# Substitutions in a minibinder against an anti-anti-sigma factor

The target is an anti-anti-sigma factor.

Target sequence: MQPFFEIRIVDAPTRIVITLVGELDFPARVQATPSLALLAIAGRDLTFDMTFVTFMDAAGLRLLQSVRRQVLAGGGTVEARGIQPPVRRVLELTGTDVQFPLRTLHALPGA

Starting binder: MPEKVVYIRLTREDFWEGVEAFLDIMNIEEARDFVEDIKEGYPDRIEEFKRIVRRQIEKYKKRPDSERKRERLRLLEDILKELEKLE

The predicted pose of the binder on its target:
């Protein structure tokens, strides 16, 4: 009746944006994987919009990593935006934060 | 070129149908993760997962012999064996 997890996909010529809403966990991974497998994402530039993801566990992380592997296999890129503190903590604790860089451009003085 | 927008909404009522679909398309890494995720998060529901896996095995056994059938059965039978160990 009410969704526990939602996925919005905006597939434009220049970029695919996947917006995730809710708790990114085992039920979300299991139910989302067949639908995401239908996307032609290899070689595309892909953004995960995580603004509305309030929780993530290891199963959720593995979903993101599986999509990332498919994109990279064709020479594409993956970035994330809107990562909330609980999700950021999981990425940092697992050492996977480098796999999902923020693509927001900021001038970097002195770098 | 026009963009395309798709919405996918997941409900808890559709969970078991989702498991069935997942088992049809999962790769070997996803199959291993599936067992680990059940062990970690759903140890009290193992019998329900075993029932669905057995149903999928019977479904594939009825199909004409093919490389895909053999690969699917191998993954499904491995999942079932691992779930049986978790009792």
């Amino acid at each position: 009746m009410q969704p526990f997890f939602e996925i919005r996909i905006v597939d434009a010529p220049t970029r695919i944006v996947i917006t995730l809403v809710g708790e990114l966990d085992f039920p979300a991974r299991v139910q989302a994987t067949p639908s995401l497998a239908l996307l032609a994402i290899a070689g595309r530039d892909l953004t995960f919009d995580m603004t509305f993801v309030t929780f993530m566990d290891a199963a959720g992380l593995r979903l993101l990593q599986s999509v990332r592997r498919q994109v990279l296999a064709g020479g594409g890129t993956v970035e994330a935006r809107g990562i909330q503190p609980p999700v950021r903590r999981v990425l940092e604790l697992t050492g996977t934060d480098v796999q999902f860089p923020l693509r927001t451009l900021h001038a970097l003085p002195g770098a | 070129m026009p963009e395309k927008v798709v919405y996918i909404r997941l409900t808890r009522e559709d969970f078991w149908e989702g498991v069935e679909a997942f088992l049809d398309i999962m790769n070997i890494e996803e199959a291993r993760d599936f067992v680990e995720d059940i062990k970690e998060g759903y140890p009290d529901r193992i019998e329900e997962f075993k029932r669905i896996v057995r149903r999928q095995i019977e479904k594939y056994k009825k199909r004409p012999d093919s490389e895909r059938k053999r690969e699917r059965l191998r993954l499904l039978e491995d999942i079932l064996k691992e779930l049986e160990k978790l009792e």

All structures and effects on binding are computed predictions, not measurements.

## Round 1: A21→F and F22→M

Q: In the binder's first helix, A21 rests on target P34, and F22 on target V30 and T33. Do A21→F and F22→M weaken predicted binding?

A: Yes, greatly. No reliable pose emerges. Crowding at 21 or losing the ring at 22 could be responsible.

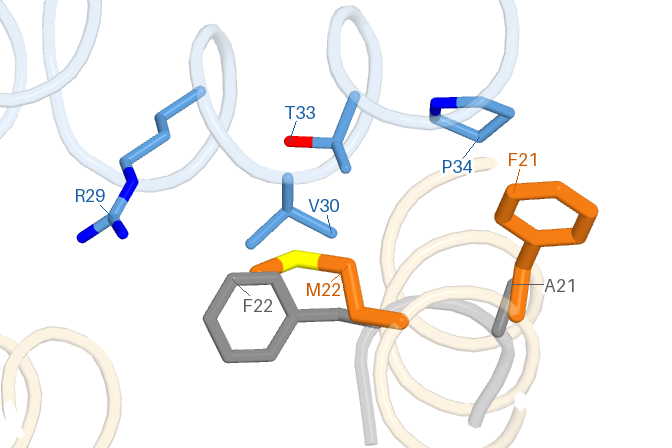
A21→F and F22→M by target V30, T33 and P34, with old side chains gray, new ones orange and target residues blue. Here and below, any dashes link polar atoms that lie close in one sampled model; a bond that most other predictions lack is treated as absent in the text.

## Round 2: V6→L and F15→S

Q: Binder strand residue V6 pairs with target I9, while helical F15 lies against target F26, P27 and V30. Would V6→L with F15→S strengthen the modelled grip?

A: No, it weakens sharply, and the complex cannot be modelled confidently. Small, polar serine probably leaves a hydrophobic patch uncovered, though leucine may contribute.

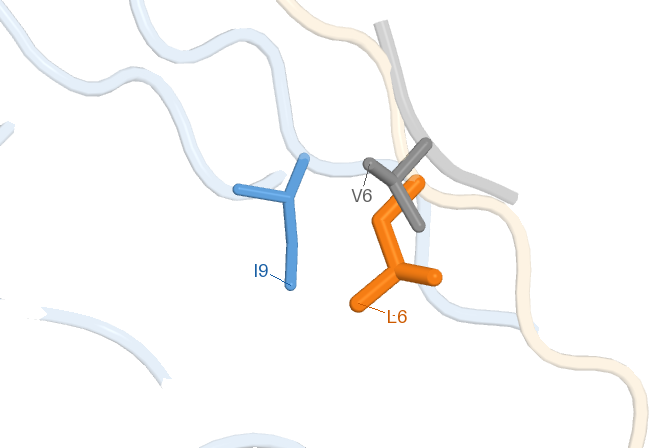
V6→L beside target I9.

## Round 3: I8→G

Q: Binder I8 pairs with target I7 and nestles against it and S35. Say we introduce I8→G: predicted gain, loss or no real change?

A: A large loss. The backbone pairing survives, but the side-chain packing disappears, and binder L10 loses packing on target F4 and A32. In this alignment, the strand seems to need that support.

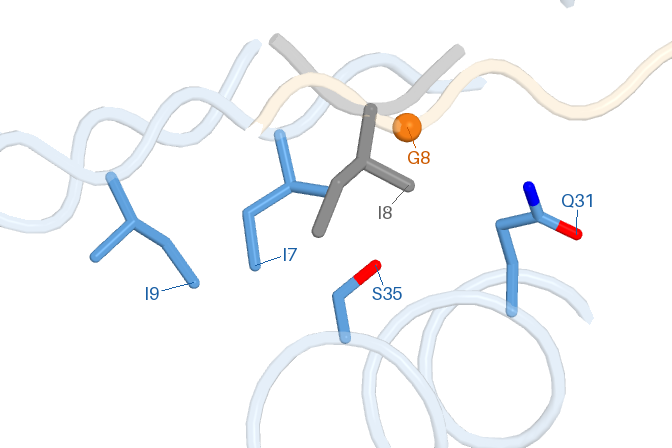
I8→G near target I7 and S35.

## Round 4: V6→W and F49→L

Q: Binder V6 sits on target I9, and F49, in the third helix, meets target F26. Do V6→W and F49→L make a weaker predicted binder?

A: Yes, much weaker. Tryptophan keeps the pairing and also reaches target D11 and L39, while leucine has no stable target contact. Either awkward bulk or lost aromatic packing could explain this.

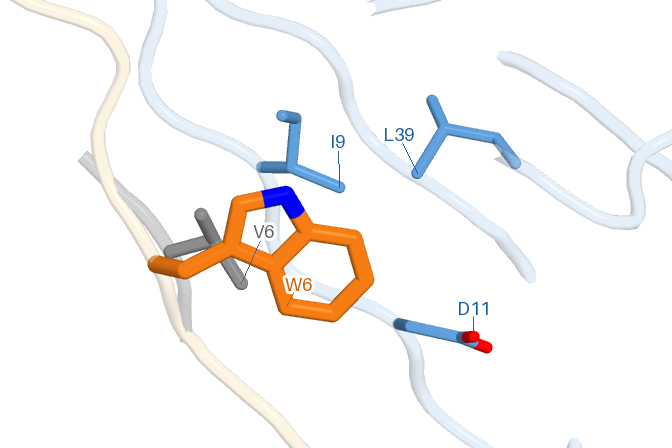
V6→W among target I9, D11 and L39.

## Round 5: P2→Y and Y7→H

Q: Binder loop residue P2 grazes target D11, and strand residue Y7 packs and hydrogen-bonds with target R8. Would P2→Y with Y7→H tighten predicted binding?

A: No, it stays roughly level, and the baseline stands. The new tyrosine only skims the target. Histidine keeps the packing without the hydrogen bond, which suggests that bond is dispensable.

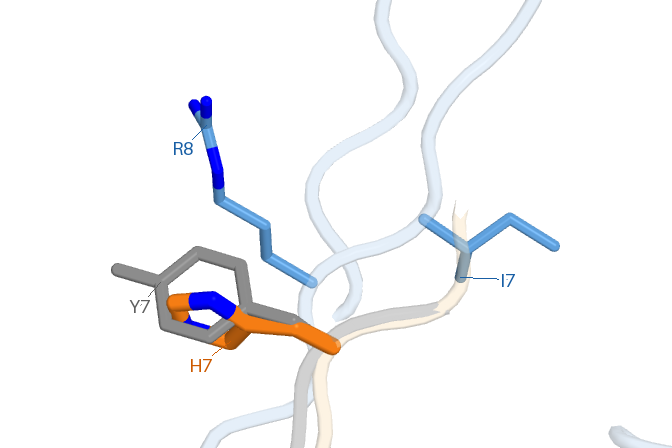
Y7→H beside target I7 and R8.

## Round 6: F15→I

Q: Binder F15 covers target F26, P27 and V30. Suppose we make F15→I: predicted gain, loss or little change?

A: A loss. Isoleucine retains target F26 and P27, but both it and binder F34 lose V30. It probably lacks the ring's reach.

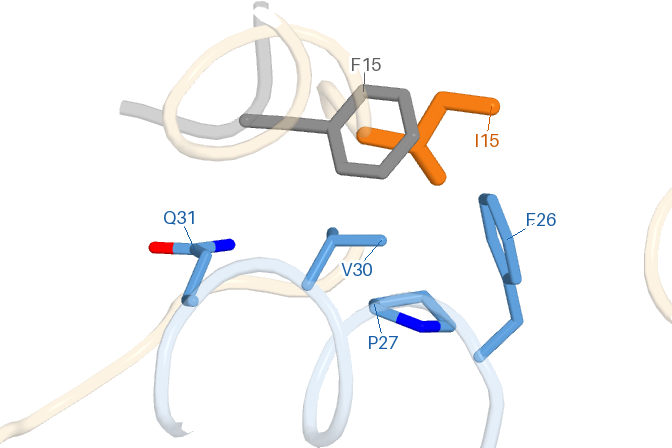
F15→I near target F26, P27 and V30.

## Round 7: R9→N and Y42→S

Q: Binder strand residue R9 lies along target P3 and E6, and loop residue Y42 against target F26. Do R9→N and Y42→S lower predicted affinity?

A: Yes, steeply. Asparagine keeps only P3, and serine scarcely reaches F26. Uncovering that aromatic ring is a plausible cause, though neither substitution is isolated.

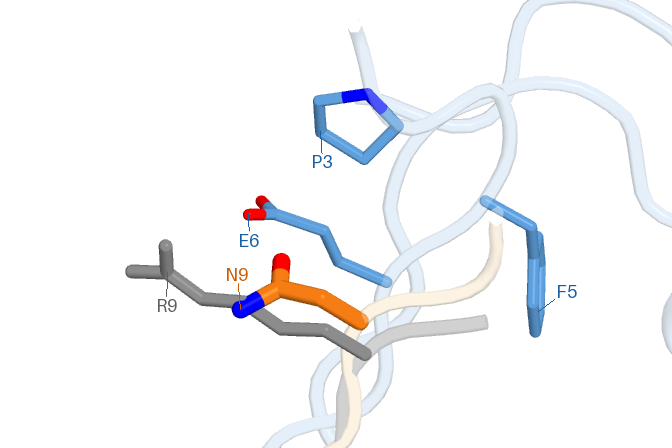
R9→N near target P3 and E6.

## Round 8: E29→Q and D33→E

Q: In the binder's second helix, E29 forms a salt bridge with target R69, while D33 bridges to target R29 and touches R62. Would E29→Q with D33→E strengthen the predicted grip?

A: Yes, and the pair enters the baseline. Glutamine only brushes R69, while glutamate preserves the aspartate's contacts. Its extra length may suit these arginines, but the contacts offer no clear explanation.

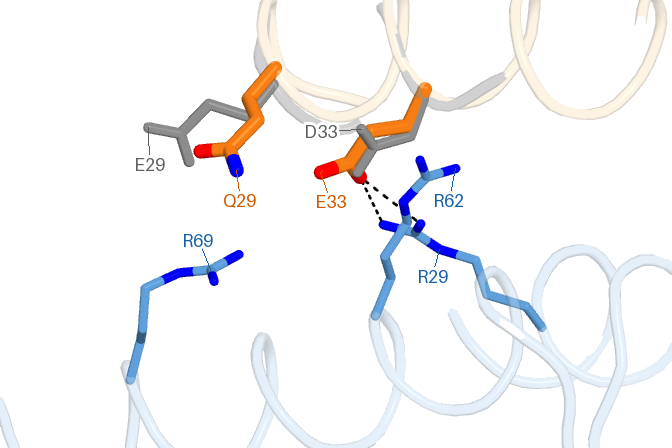
E29→Q and D33→E facing target R29, R62 and R69.

## Round 9: R9→S

Q: Binder R9 now rests on target E6. Say we engineer R9→S: does predicted binding rise, fall or hold?

A: It rises, so serine is carried forward. It touches the target only lightly, but binder R12 gains salt bridges to target E23 and D25. A smaller side chain may let the adjoining loop settle.

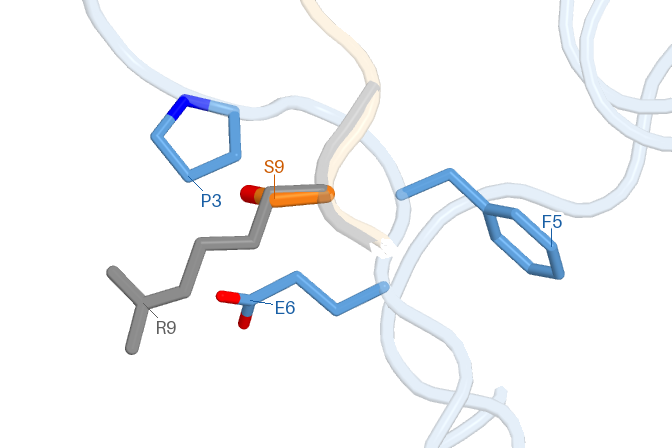
R9→S near target P3, F5 and E6.

## Round 10: P2→K and K4→V

Q: Binder P2 skims target D11 and P13, and K4 pairs with D11 through its backbone. Do P2→K and K4→V weaken modelled binding?

A: Yes. Both positions keep their contacts, so the cause is unclear, although binder F34 loses target V30.

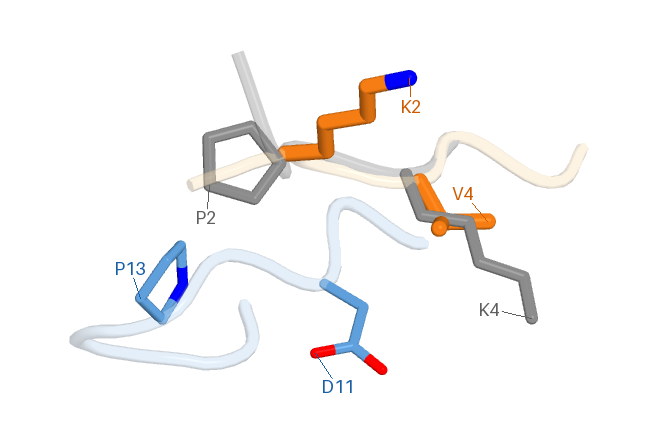
P2→K and K4→V beside target D11 and P13.

## Round 11: Y7→R

Q: Binder Y7 now lies against target E6 and R8, hydrogen-bonding to E6. Would Y7→R improve the predicted hold?

A: No, it loosens. Arginine loses E6 and sits near target R8, where like charges probably repel. Binder R12 also loses its salt bridges.

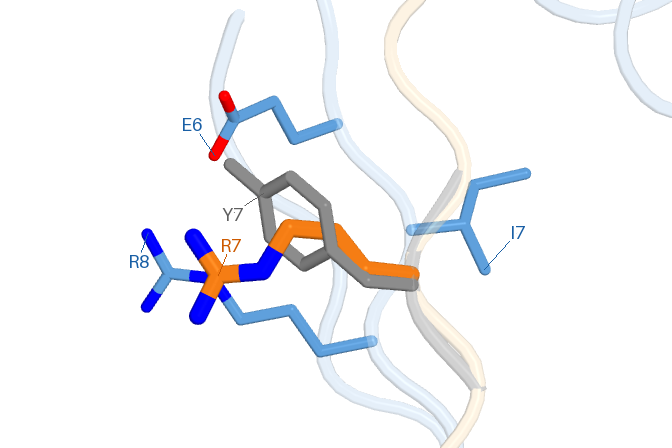
Y7→R beside target E6 and R8.

## Round 12: F15→I

Q: In the current baseline, binder F15 meets target F26, P27, V30 and Q31. Does F15→I bring a predicted gain, loss or neither?

A: A loss again. Isoleucine misses V30 and Q31, and new packing by neighbouring binder residues apparently cannot replace the ring.

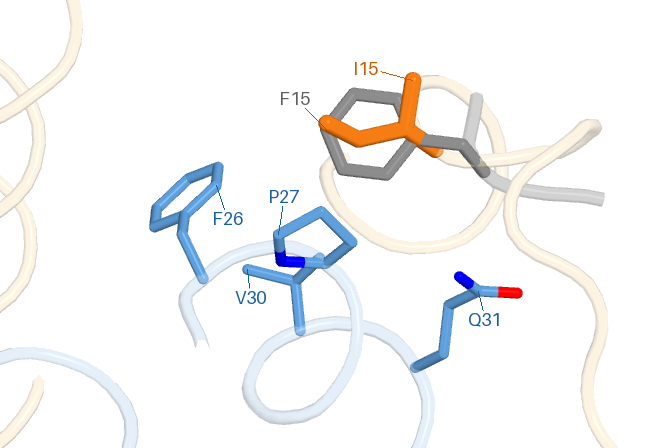
F15→I among target F26, P27, V30 and Q31.

## Round 13: D14→A and I25→V

Q: Binder loop residue D14 grazes target Q31, and helical I25 sits on target P34. Do D14→A and I25→V make a weaker predicted binder?

A: Stronger, in fact, and both join the baseline. Alanine remains peripheral, valine meets target T33 as well as P34, and binder Q29 and E30 settle onto target R69 and S66. The smaller side chains may allow closer seating, though their shares cannot be separated.

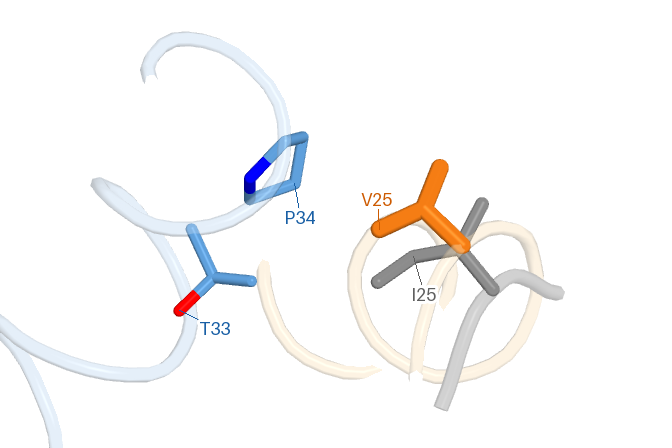
I25→V against target T33 and P34.

## Round 14: F15→R and E40→K

Q: Binder F15 covers target F26, P27 and V30, and E40, in the second helix, forms a salt bridge with target R62. Would F15→R with E40→K strengthen predicted binding?

A: No, it weakens greatly. Arginine touches target F4 and P27 but abandons F26 and V30, and lysine loses the bridge. Positive charge probably suits neither site.

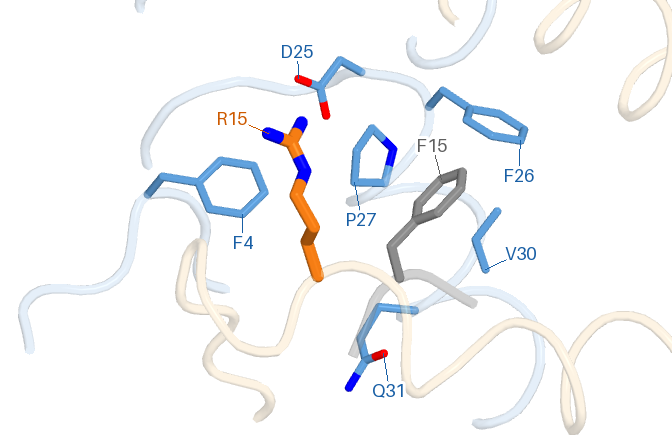
F15→R near target F4, F26, P27 and V30.

## Round 15: Y7→R and I8→G

Q: Binder Y7 leans on target R8, and I8 on target I7 and S35. Say we combine Y7→R and I8→G: predicted gain, loss or no real change?

A: No real change, and the baseline stays. The strand slides, so glycine pairs with target F5 and arginine forms a salt bridge with target E6. This new alignment may explain why substitutions that each hurt earlier are tolerated together.

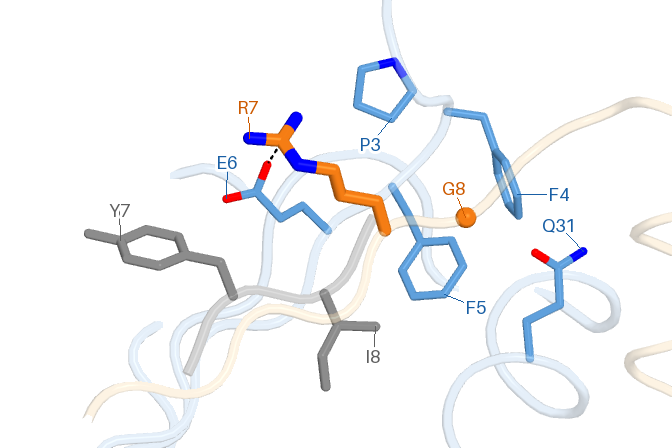
Y7→R and I8→G near target F5 and E6, with the old binder laid onto the new pose.

## Round 16: I8→G and L10→N

Q: Binder I8 pairs with target I7, while L10 pairs with target F4 and F5 and tucks against A28, Q31 and A32. Do I8→G and L10→N weaken predicted binding?

A: No, it is about equivalent, and neither is kept. The strand slides again, with glycine pairing with target F5 and asparagine touching only F4. Fresh backbone hydrogen bonds may offset the lost packing.

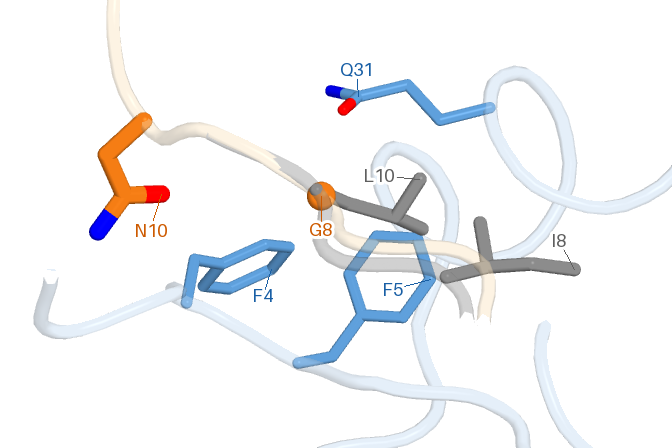
I8→G and L10→N near target F4 and F5, with the old binder laid onto the new pose.

## Round 17: I8→W

Q: Binder I8 fits against target I7 and S35. Would I8→W strengthen the modelled grip?

A: No, it weakens sharply. Tryptophan keeps those contacts, reaches target I9 and hydrogen-bonds to S35. The added contacts do not explain the loss, but the ring may be too bulky here.

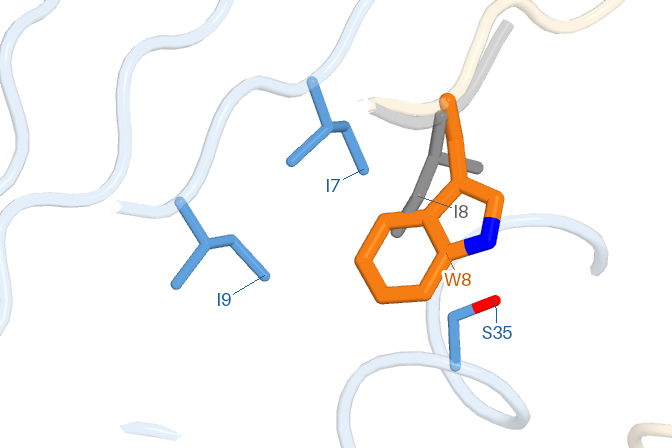
I8→W among target I7, I9 and S35.

## What this target wants from a binder

The best design comes from round 13 and carries R9→S, D14→A, I25→V, E29→Q and D33→E. Its predicted binding is far stronger than the starting binder's, with a confidently modelled interface.

Final binder: MPEKVVYISLTREAFWEGVEAFLDVMNIQEAREFVEDIKEGYPDRIEEFKRIVRRQIEKYKKRPDSERKRERLRLLEDILKELEKLE

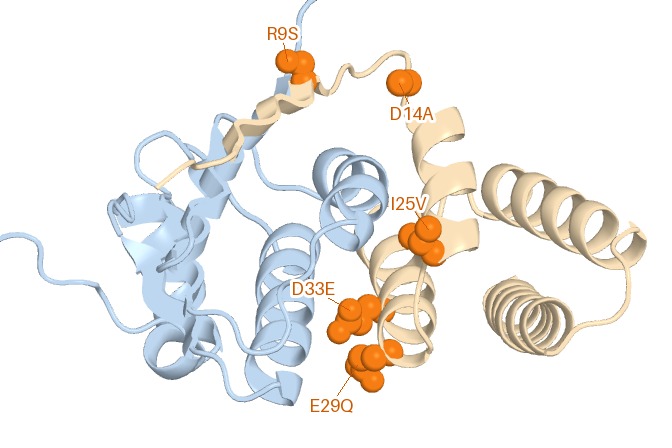
The final complex, target pale blue and binder pale orange, with side chains that differ from the start as orange spheres.

The predictions favor a binder strand paired with target F4 through D11, with medium-sized hydrophobic side chains at binder positions 6, 8 and 10, an uncharged ring at 7 and a small serine at 9. They disfavor tryptophan at 8, and glycine there is tolerated only when the strand shifts.

They also favor aromatic cover for target F26, P27 and V30, most clearly from binder F15, which isoleucine cannot match. Binder F22, F34, Y42 and F49 complete that cover, while compact A21 and V25 meet target P34, though none of these is tested alone.

Acidic binder residues at 33, 37 and 40 complement target R29, R62 and R69, and binder R12 answers target E23 and D25. The predictions argue against trimming the aromatic cover, making position 15 polar or placing positive charge beside the target's arginines.